# Designing a minibinder against a dockerin domain protein

The target was a dockerin type I domain-containing protein from Bacillaceae.

Target sequence: MYGISDRIGTESVAVATAGDINIDNIIDINDALAIETYWGTNKRSADINSDGTVDAKDFAYVEKKFLMQNPAVEIAPKPVKKYKGKTIDIIKSELGIQ

Starting binder: QHYIILRLNLDGNPGNFNRIIFPPGSSKREIRRKVRREKRRFRRRVNREGAGQFSRRQRRRMIRSFDRLMDRAQKAIIKLFEADQ

The two are predicted to dock like this:
Amino acid sequence: MYGISDRIGTESVAVATAGDINIDNIIDINDALAIETYWGTNKRSADINSDGTVDAKDFAYVEKKFLMQNPAVEIAPKPVKKYKGKTIDIIKSELGIQ
Amino acid sequence: QHYIILRLNLDGNPGNFNRIIFPPGSSKREIRRKVRREKRRFRRRVNREGAGQFSRRQRRRMIRSFDRLMDRAQKAIIKLFEADQ
């Protein structure tokens, strides 16, 4: 599904569902952490709706599809629910999202 | 919604990042049309910007490789929309 780029005109083509920020074919705690890391910035990968700001609208994409594995691939990684005690609900609360 | 994500490195400058956005409800026809458009854009860019760096043979290989990757991405996007139903 994905191409491998090199330095002499090779390109990378990937397919992702909105919310899969690190493009690993799952939507999990790492994507929520990316939203937290880039909160309030214009980081393009985390600005899911492309409105120039990483905010609650972007977090909603991660939340809506949380723990989803890409059904278009035969082998997808197992989603991770939390990282060092942080769950998606904790991150949501810390970001002030109602 | 789903994306095709393109990273193109035609002159050794990594980091060009484009997303082709497929909103909810995108039809197979719309998906195929957007993919076809991107194939044409890449071909034009390779031939325009790559002519001083790559031979005609190299440029043909690059175009064929991109076409194959985009065909696989098109199939995957369609499959993702089918799974959403």
């Amino acid at each position: 599904m994905y191409g491998i780029s090199d330095r002499i005109g090779t390109e990378s083509v990937a397919v992702a569902t909105a919310g899969d920020i690190n493009i690993d074919n799952i939507i999990d705690i790492n994507d929520a952490l990316a939203i937290e890391t880039y909160w309030g910035t214009n980081k393009r990968s985390a600005d899911i709706n492309s409105d120039g700001t990483v905010d609650a609208k972007d977090f909603a994409y991660v939340e809506k599809k949380f723990l989803m594995q890409n059904p278009a691939v035969e082998i997808a990684p197992k989603p991770v629910k939390k990282y060092k005690g942080k769950t998606i609900d904790i991150i949501k609360s810390e970001l002030g999202i109602q | 919604q789903h994306y095709i994500i393109l990273r193109l490195n035609l002159d050794g400058n990594p980091g060009n990042f484009n997303r082709i956005i497929f909103p909810p409800g995108s039809s197979k026809r719309e998906i195929r049309r957007k993919v076809r458009r991107e194939k044409r854009r890449f071909r034009r860019r390779v031939n325009r910007e790559g002519a001083g760096q790559f031979s005609r043979r190299q440029r043909r290989r690059m175009i064929r490789s991109f076409d194959r990757l985009m065909d696989r991405a098109q199939k995957a996007i369609i499959k993702l929309f089918e799974a959403d139903q």

All structures and outcomes here were computed rather than measured, with each swap judged by how favorable the predicted interface looked.

## The first strand and the helices

The first mutant made the binder swaps H2→R + R56→P + A76→E + L80→A. H2, in the first strand, had hydrogen-bonded to target T17. In the second helix, R56 had no lasting partner, A76 rested on target V15, and L80 on target P71 and A72. The result was a large predicted loss against the starting design. No reliable binding arrangement emerged. Proline may have disrupted the helix, or glutamate and alanine may have spoiled its nonpolar contacts.

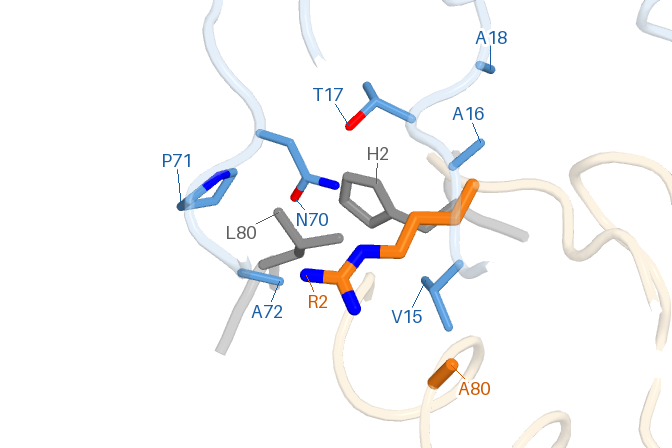
H2→R and L80→A near target T17, P71 and A72, with old side chains gray, new ones orange and target residues blue. Throughout, dashed lines are the polar contacts of just the one model drawn; a bond that most other predictions lack is treated as absent in the text.

F17→D + A73→M replaced a binder loop residue whose backbone bonded to target R44 and a helix residue that grazed target V13 and V15. The pair was predicted to diminish binding sharply. The binder could not be placed with certainty; crowding by methionine and removal of the aromatic ring were both plausible causes.

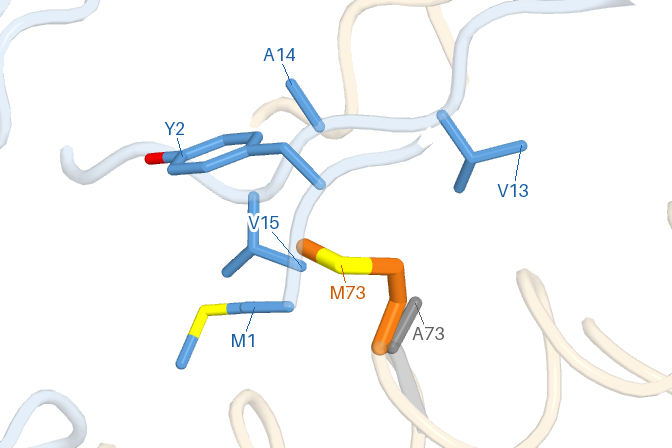
A73→M laid onto the earlier pose, beside target V13, A14 and V15.

In G12→Y + F42→Y, binder G12 had made no regular target contact, while F42 had leaned on target E11. This mutant was expected to reduce affinity. Neither tyrosine held on to the target, and the binder shifted: its N9 gained a backbone bond to target S12, while its Q1 and H2 released target A18 and T17. Added bulk may have disturbed the alignment of the strands.

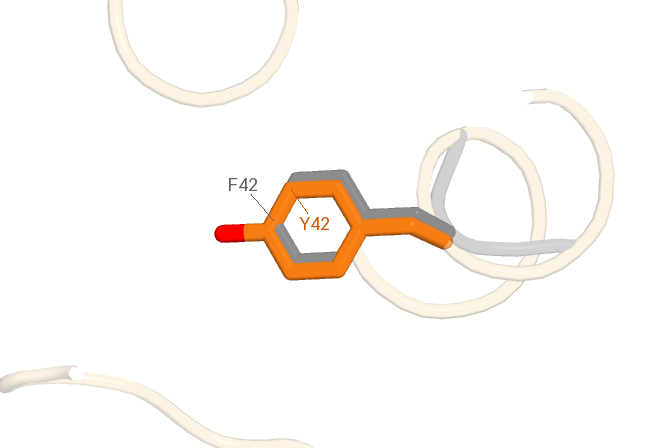
F42→Y, with the old binder laid onto the new pose and no target residue near enough to draw.

M62→N + I77→V altered the binder's second helix, where M62 had brushed target G9 and E11 and I77 had sat against target V15. A predicted loss followed, leaving the starting design as the incumbent, the best so far. V77 kept its contact, and N62 bonded to the backbone of target I8. Binder H2 and I4 now paired with target A18 and A16, the former partners of Q1 and Y3, suggesting an unfavorable slip of the strand by one residue.

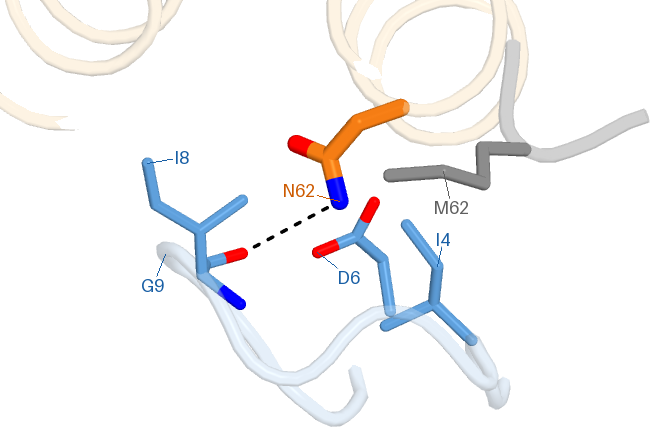
M62→N beside target D6, I8 and G9.

## The middle of the strand and nearby loops

I5→Q + R7→A changed two binder residues whose backbones paired with target A14 and S12, respectively; I5 also touched target I23. The mutant was predicted to boost binding and became the incumbent. Q5 preserved both contacts, and A7 added a backbone bond to target E11. Binder Q1 and Y3 gained packing against target A18 and A16, although Y3 and R19 gave up some hydrogen bonds. Glutamine may suit a partly exposed strand edge, reaching I23 while offering water a polar tip, but neither swap was tried alone.

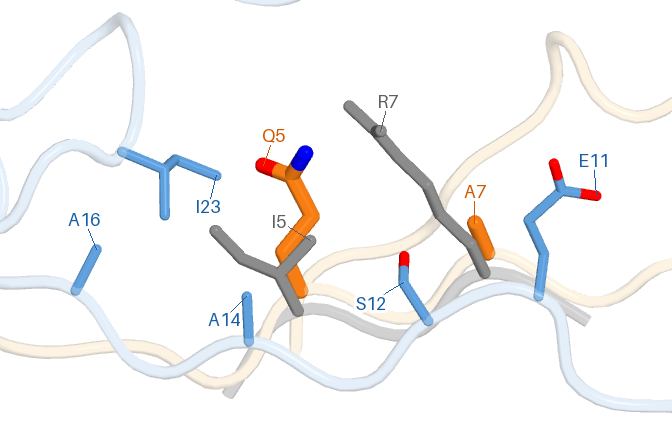
I5→Q and R7→A with target E11, S12, A14 and I23.

Next came A7→R + L10→V + P14→N + I77→M. Binder A7 had paired with target E11 and S12, L10 and P14 had skimmed target G9 and E11, and I77 had contacted target V15. This combination was expected to enhance affinity, and all four swaps were carried forward. R7 kept the backbone bonds and lay against E11, a plausible match of opposite charges. V10 still skimmed G9, and N14 had no stable partner. M77 touched V15 only lightly while binder L80 gained contact with it, so the helix may have settled more favorably.

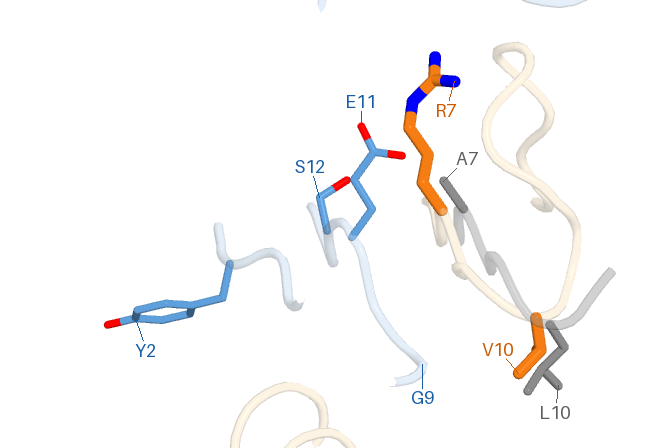
A7→R and L10→V near target G9, E11 and S12.

H2→R + N9→D + R19→L + M77→L involved three binder residues hydrogen-bonded to target T17, G9 and S45, respectively, and the methionine at the fringe of target V15. The predicted loss was large. Without a dependable pose the cause stayed uncertain, though leucine could not have replaced arginine's side-chain hydrogen bonding, and aspartate may have been repelled by target E11.

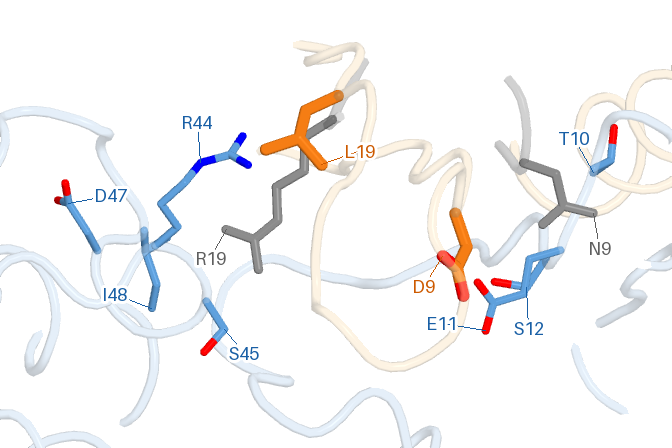
N9→D and R19→L laid onto the earlier pose, near target E11, R44 and S45.

Before Q5→N + R61→L, binder Q5 had paired with target A14 and touched target I23, while R61 just reached target I8. These swaps were expected to reduce affinity greatly, and no clear docking arrangement was found. Asparagine is shorter than glutamine and less suited to strands, which may have weakened the pairing, although R61→L could also have contributed.

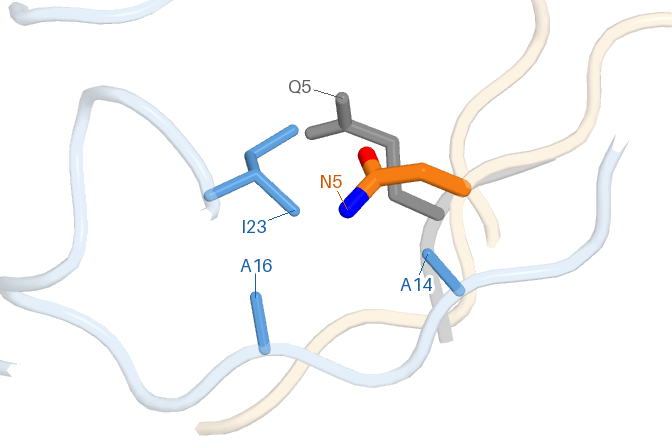
Q5→N beside target A14, A16 and I23.

L6→F + R7→E changed binder neighbors that rested on target V13 and E11. Binding was predicted to diminish steeply. F6 still met V13, and E7 retained the backbone bonds but stopped packing against E11. Farther along, binder Y3 lost its bond to target D20. Repulsion between the glutamates was a likely factor, as was a ring too bulky for the space beside V13.

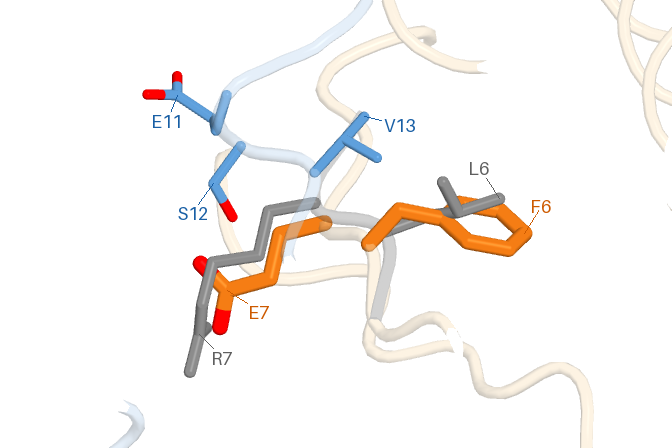
L6→F and R7→E against target E11, S12 and V13.

Y3→F + R7→H removed the binder hydroxyl that could bond to target D20, on a ring lying over target A16, A18 and I23, and replaced the arginine beside target E11. Predicted binding was essentially unchanged, so the incumbent stayed. F3 lost the D20 bond but extended its packing to target T17, while H7 kept only the backbone bonds. Unless the swaps offset each other, neither the hydroxyl nor the arginine appeared essential.

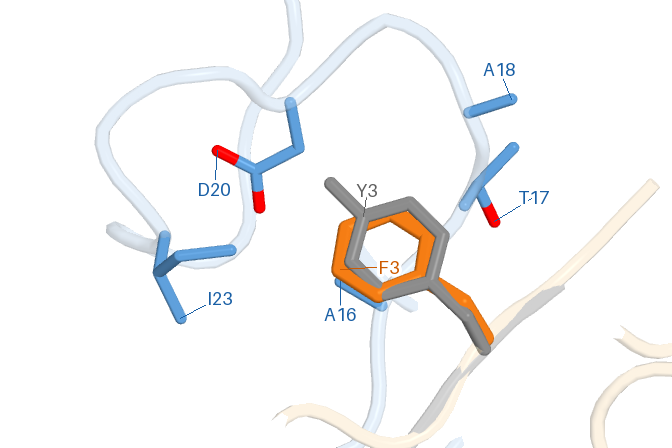
Y3→F among target A16, T17, A18, D20 and I23.

With Q5→K + M62→L, the binder residues at stake had touched target I23 and I8, respectively. The outcome was a large predicted loss, with no trustworthy pose to inspect. A full charge may have been unwelcome beside nonpolar I23, or branched leucine may have fitted I8 less well than flexible methionine.

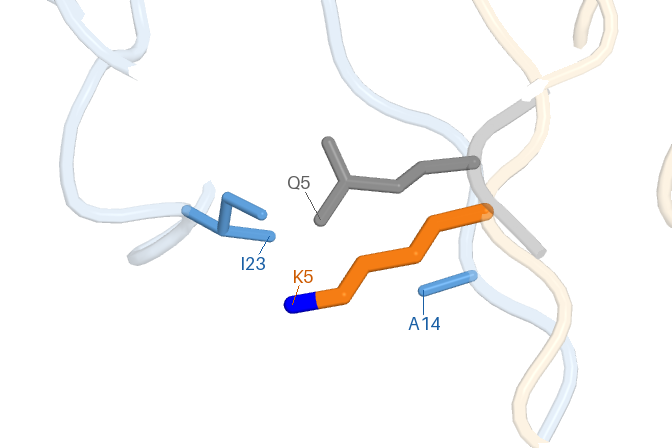
Q5→K next to target A14 and I23.

V10→L + N14→P restored two starting residues in the binder's loop, where V10 had grazed target G9 and N14 had lacked a regular partner. This brought a predicted gain and a new incumbent. The contacts were unchanged and did not explain it, though proline may have stiffened the loop. The result implied that the earlier four-swap gain came from A7→R, I77→M or both.

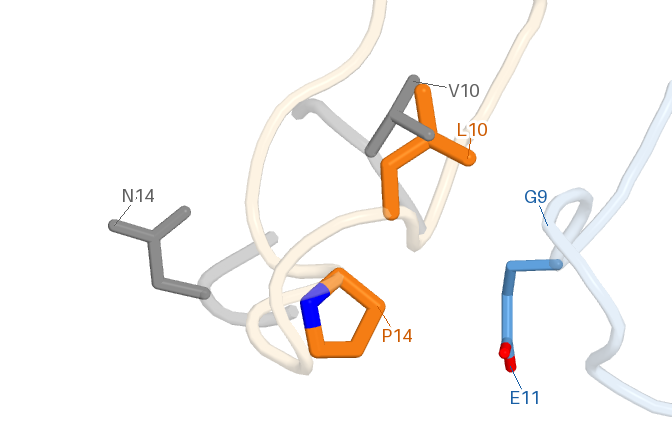
V10→L and N14→P near target G9 and E11.

## The nonpolar contacts flanking the strand

F17→S + F66→E replaced two binder rings. F17 had lain against target R44 and S45, and F66 had lightly touched target T10. The mutant was predicted to diminish binding greatly and had no well-defined placement. Both mutants lacking F17 thus fared badly, consistent with a useful role for its ring, but charge at position 66 could also have destabilized the binder.

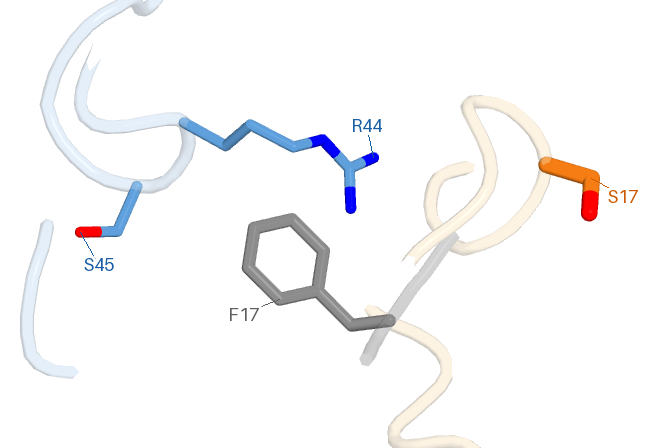
F17→S laid onto the earlier pose, beside target R44 and S45.

Y3→V + L69→R exchanged the binder ring covering target A16 and A18 and the helix leucine touching target T10 and V13. Affinity was expected to fall sharply. No convincing complex was obtained. Valine probably covered less surface than either aromatic residue, and arginine may have forced a charge into a nonpolar patch.

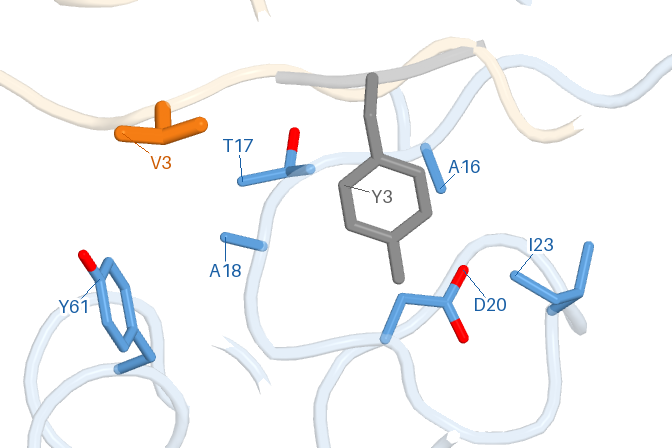
Y3→V laid onto the earlier pose, among target A16, A18, D20 and I23.

In Q5→N + L8→V + L69→K + M77→I, binder Q5 had contacted target A14 and I23, L8 target T10, L69 target T10 and V13, and M77, faintly, target V15. A large predicted loss resulted, and the binder's position was unresolved. Asparagine at 5 and a positive charge at 69 had each appeared in an earlier loss, making them suspects without isolating either.

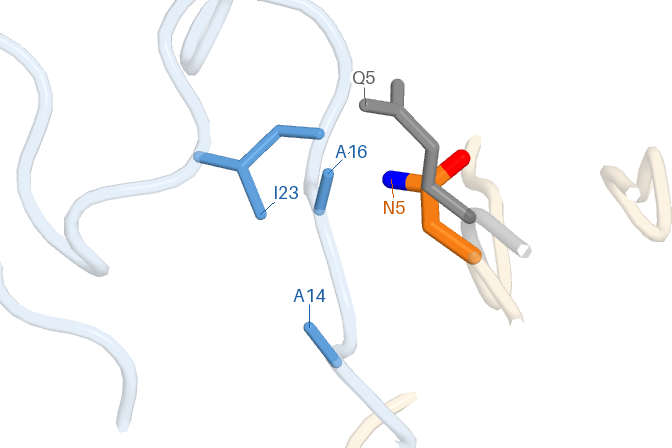
Q5→N with target A14, A16 and I23.

L6→H + M62→S put polar residues where the binder had packed against target V13 and I8. The pair was expected to reduce affinity greatly. Both contacts survived, and S62 added a bond to the I8 backbone. Although new packing appeared elsewhere, binder Y3, Q5 and L8 lost contacts with target D20, I23 and T10, respectively. The extra hydrogen bond probably could not repay the cost of burying polar groups against nonpolar side chains.

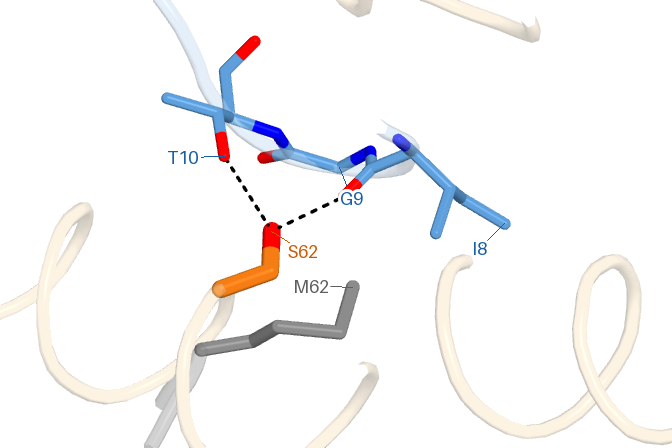
M62→S beside target I8, G9 and T10.

## The whole interface

The best design was the incumbent left by V10→L + N14→P. It differed from the start only by I5→Q + I77→M, together a large predicted gain.

Final binder: QHYIQLRLNLDGNPGNFNRIIFPPGSSKREIRRKVRREKRRFRRRVNREGAGQFSRRQRRRMIRSFDRLMDRAQKAMIKLFEADQ

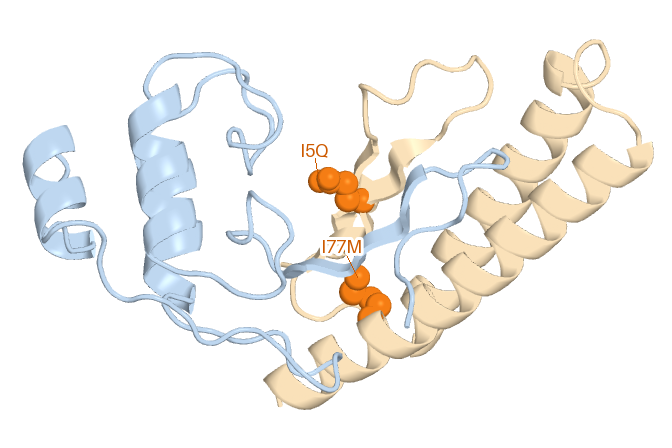
The final complex, with the target pale blue, the binder pale orange and side chains differing from the start as orange spheres.

The predictions favored a binder strand held in register by backbone hydrogen bonds, with positions 1, 3, 5, 7 and 9 meeting target A18, A16, A14, E11/S12 and G9. Along the binder strand they favored an aromatic ring at 3, glutamine at 5 beside target I23, and leucine at 6 against target V13. Arginine suited position 7, although histidine appeared tolerable.

Around that strand they favored mostly nonpolar support: binder M62 on target I8, L69 and M70 on target V13, and A76 and L80 on target V15, with M77 nearby and L80 also reaching target P71 and A72. Binder F17 and R19 covered the target loop at R44 and S45.

The cautions came from combined swaps, so each remained an inference. The predictions argued against asparagine or lysine at binder position 5, rings at 6, acid near target E11, small replacements for Y3 or F17, and new charges on the second helix's nonpolar face.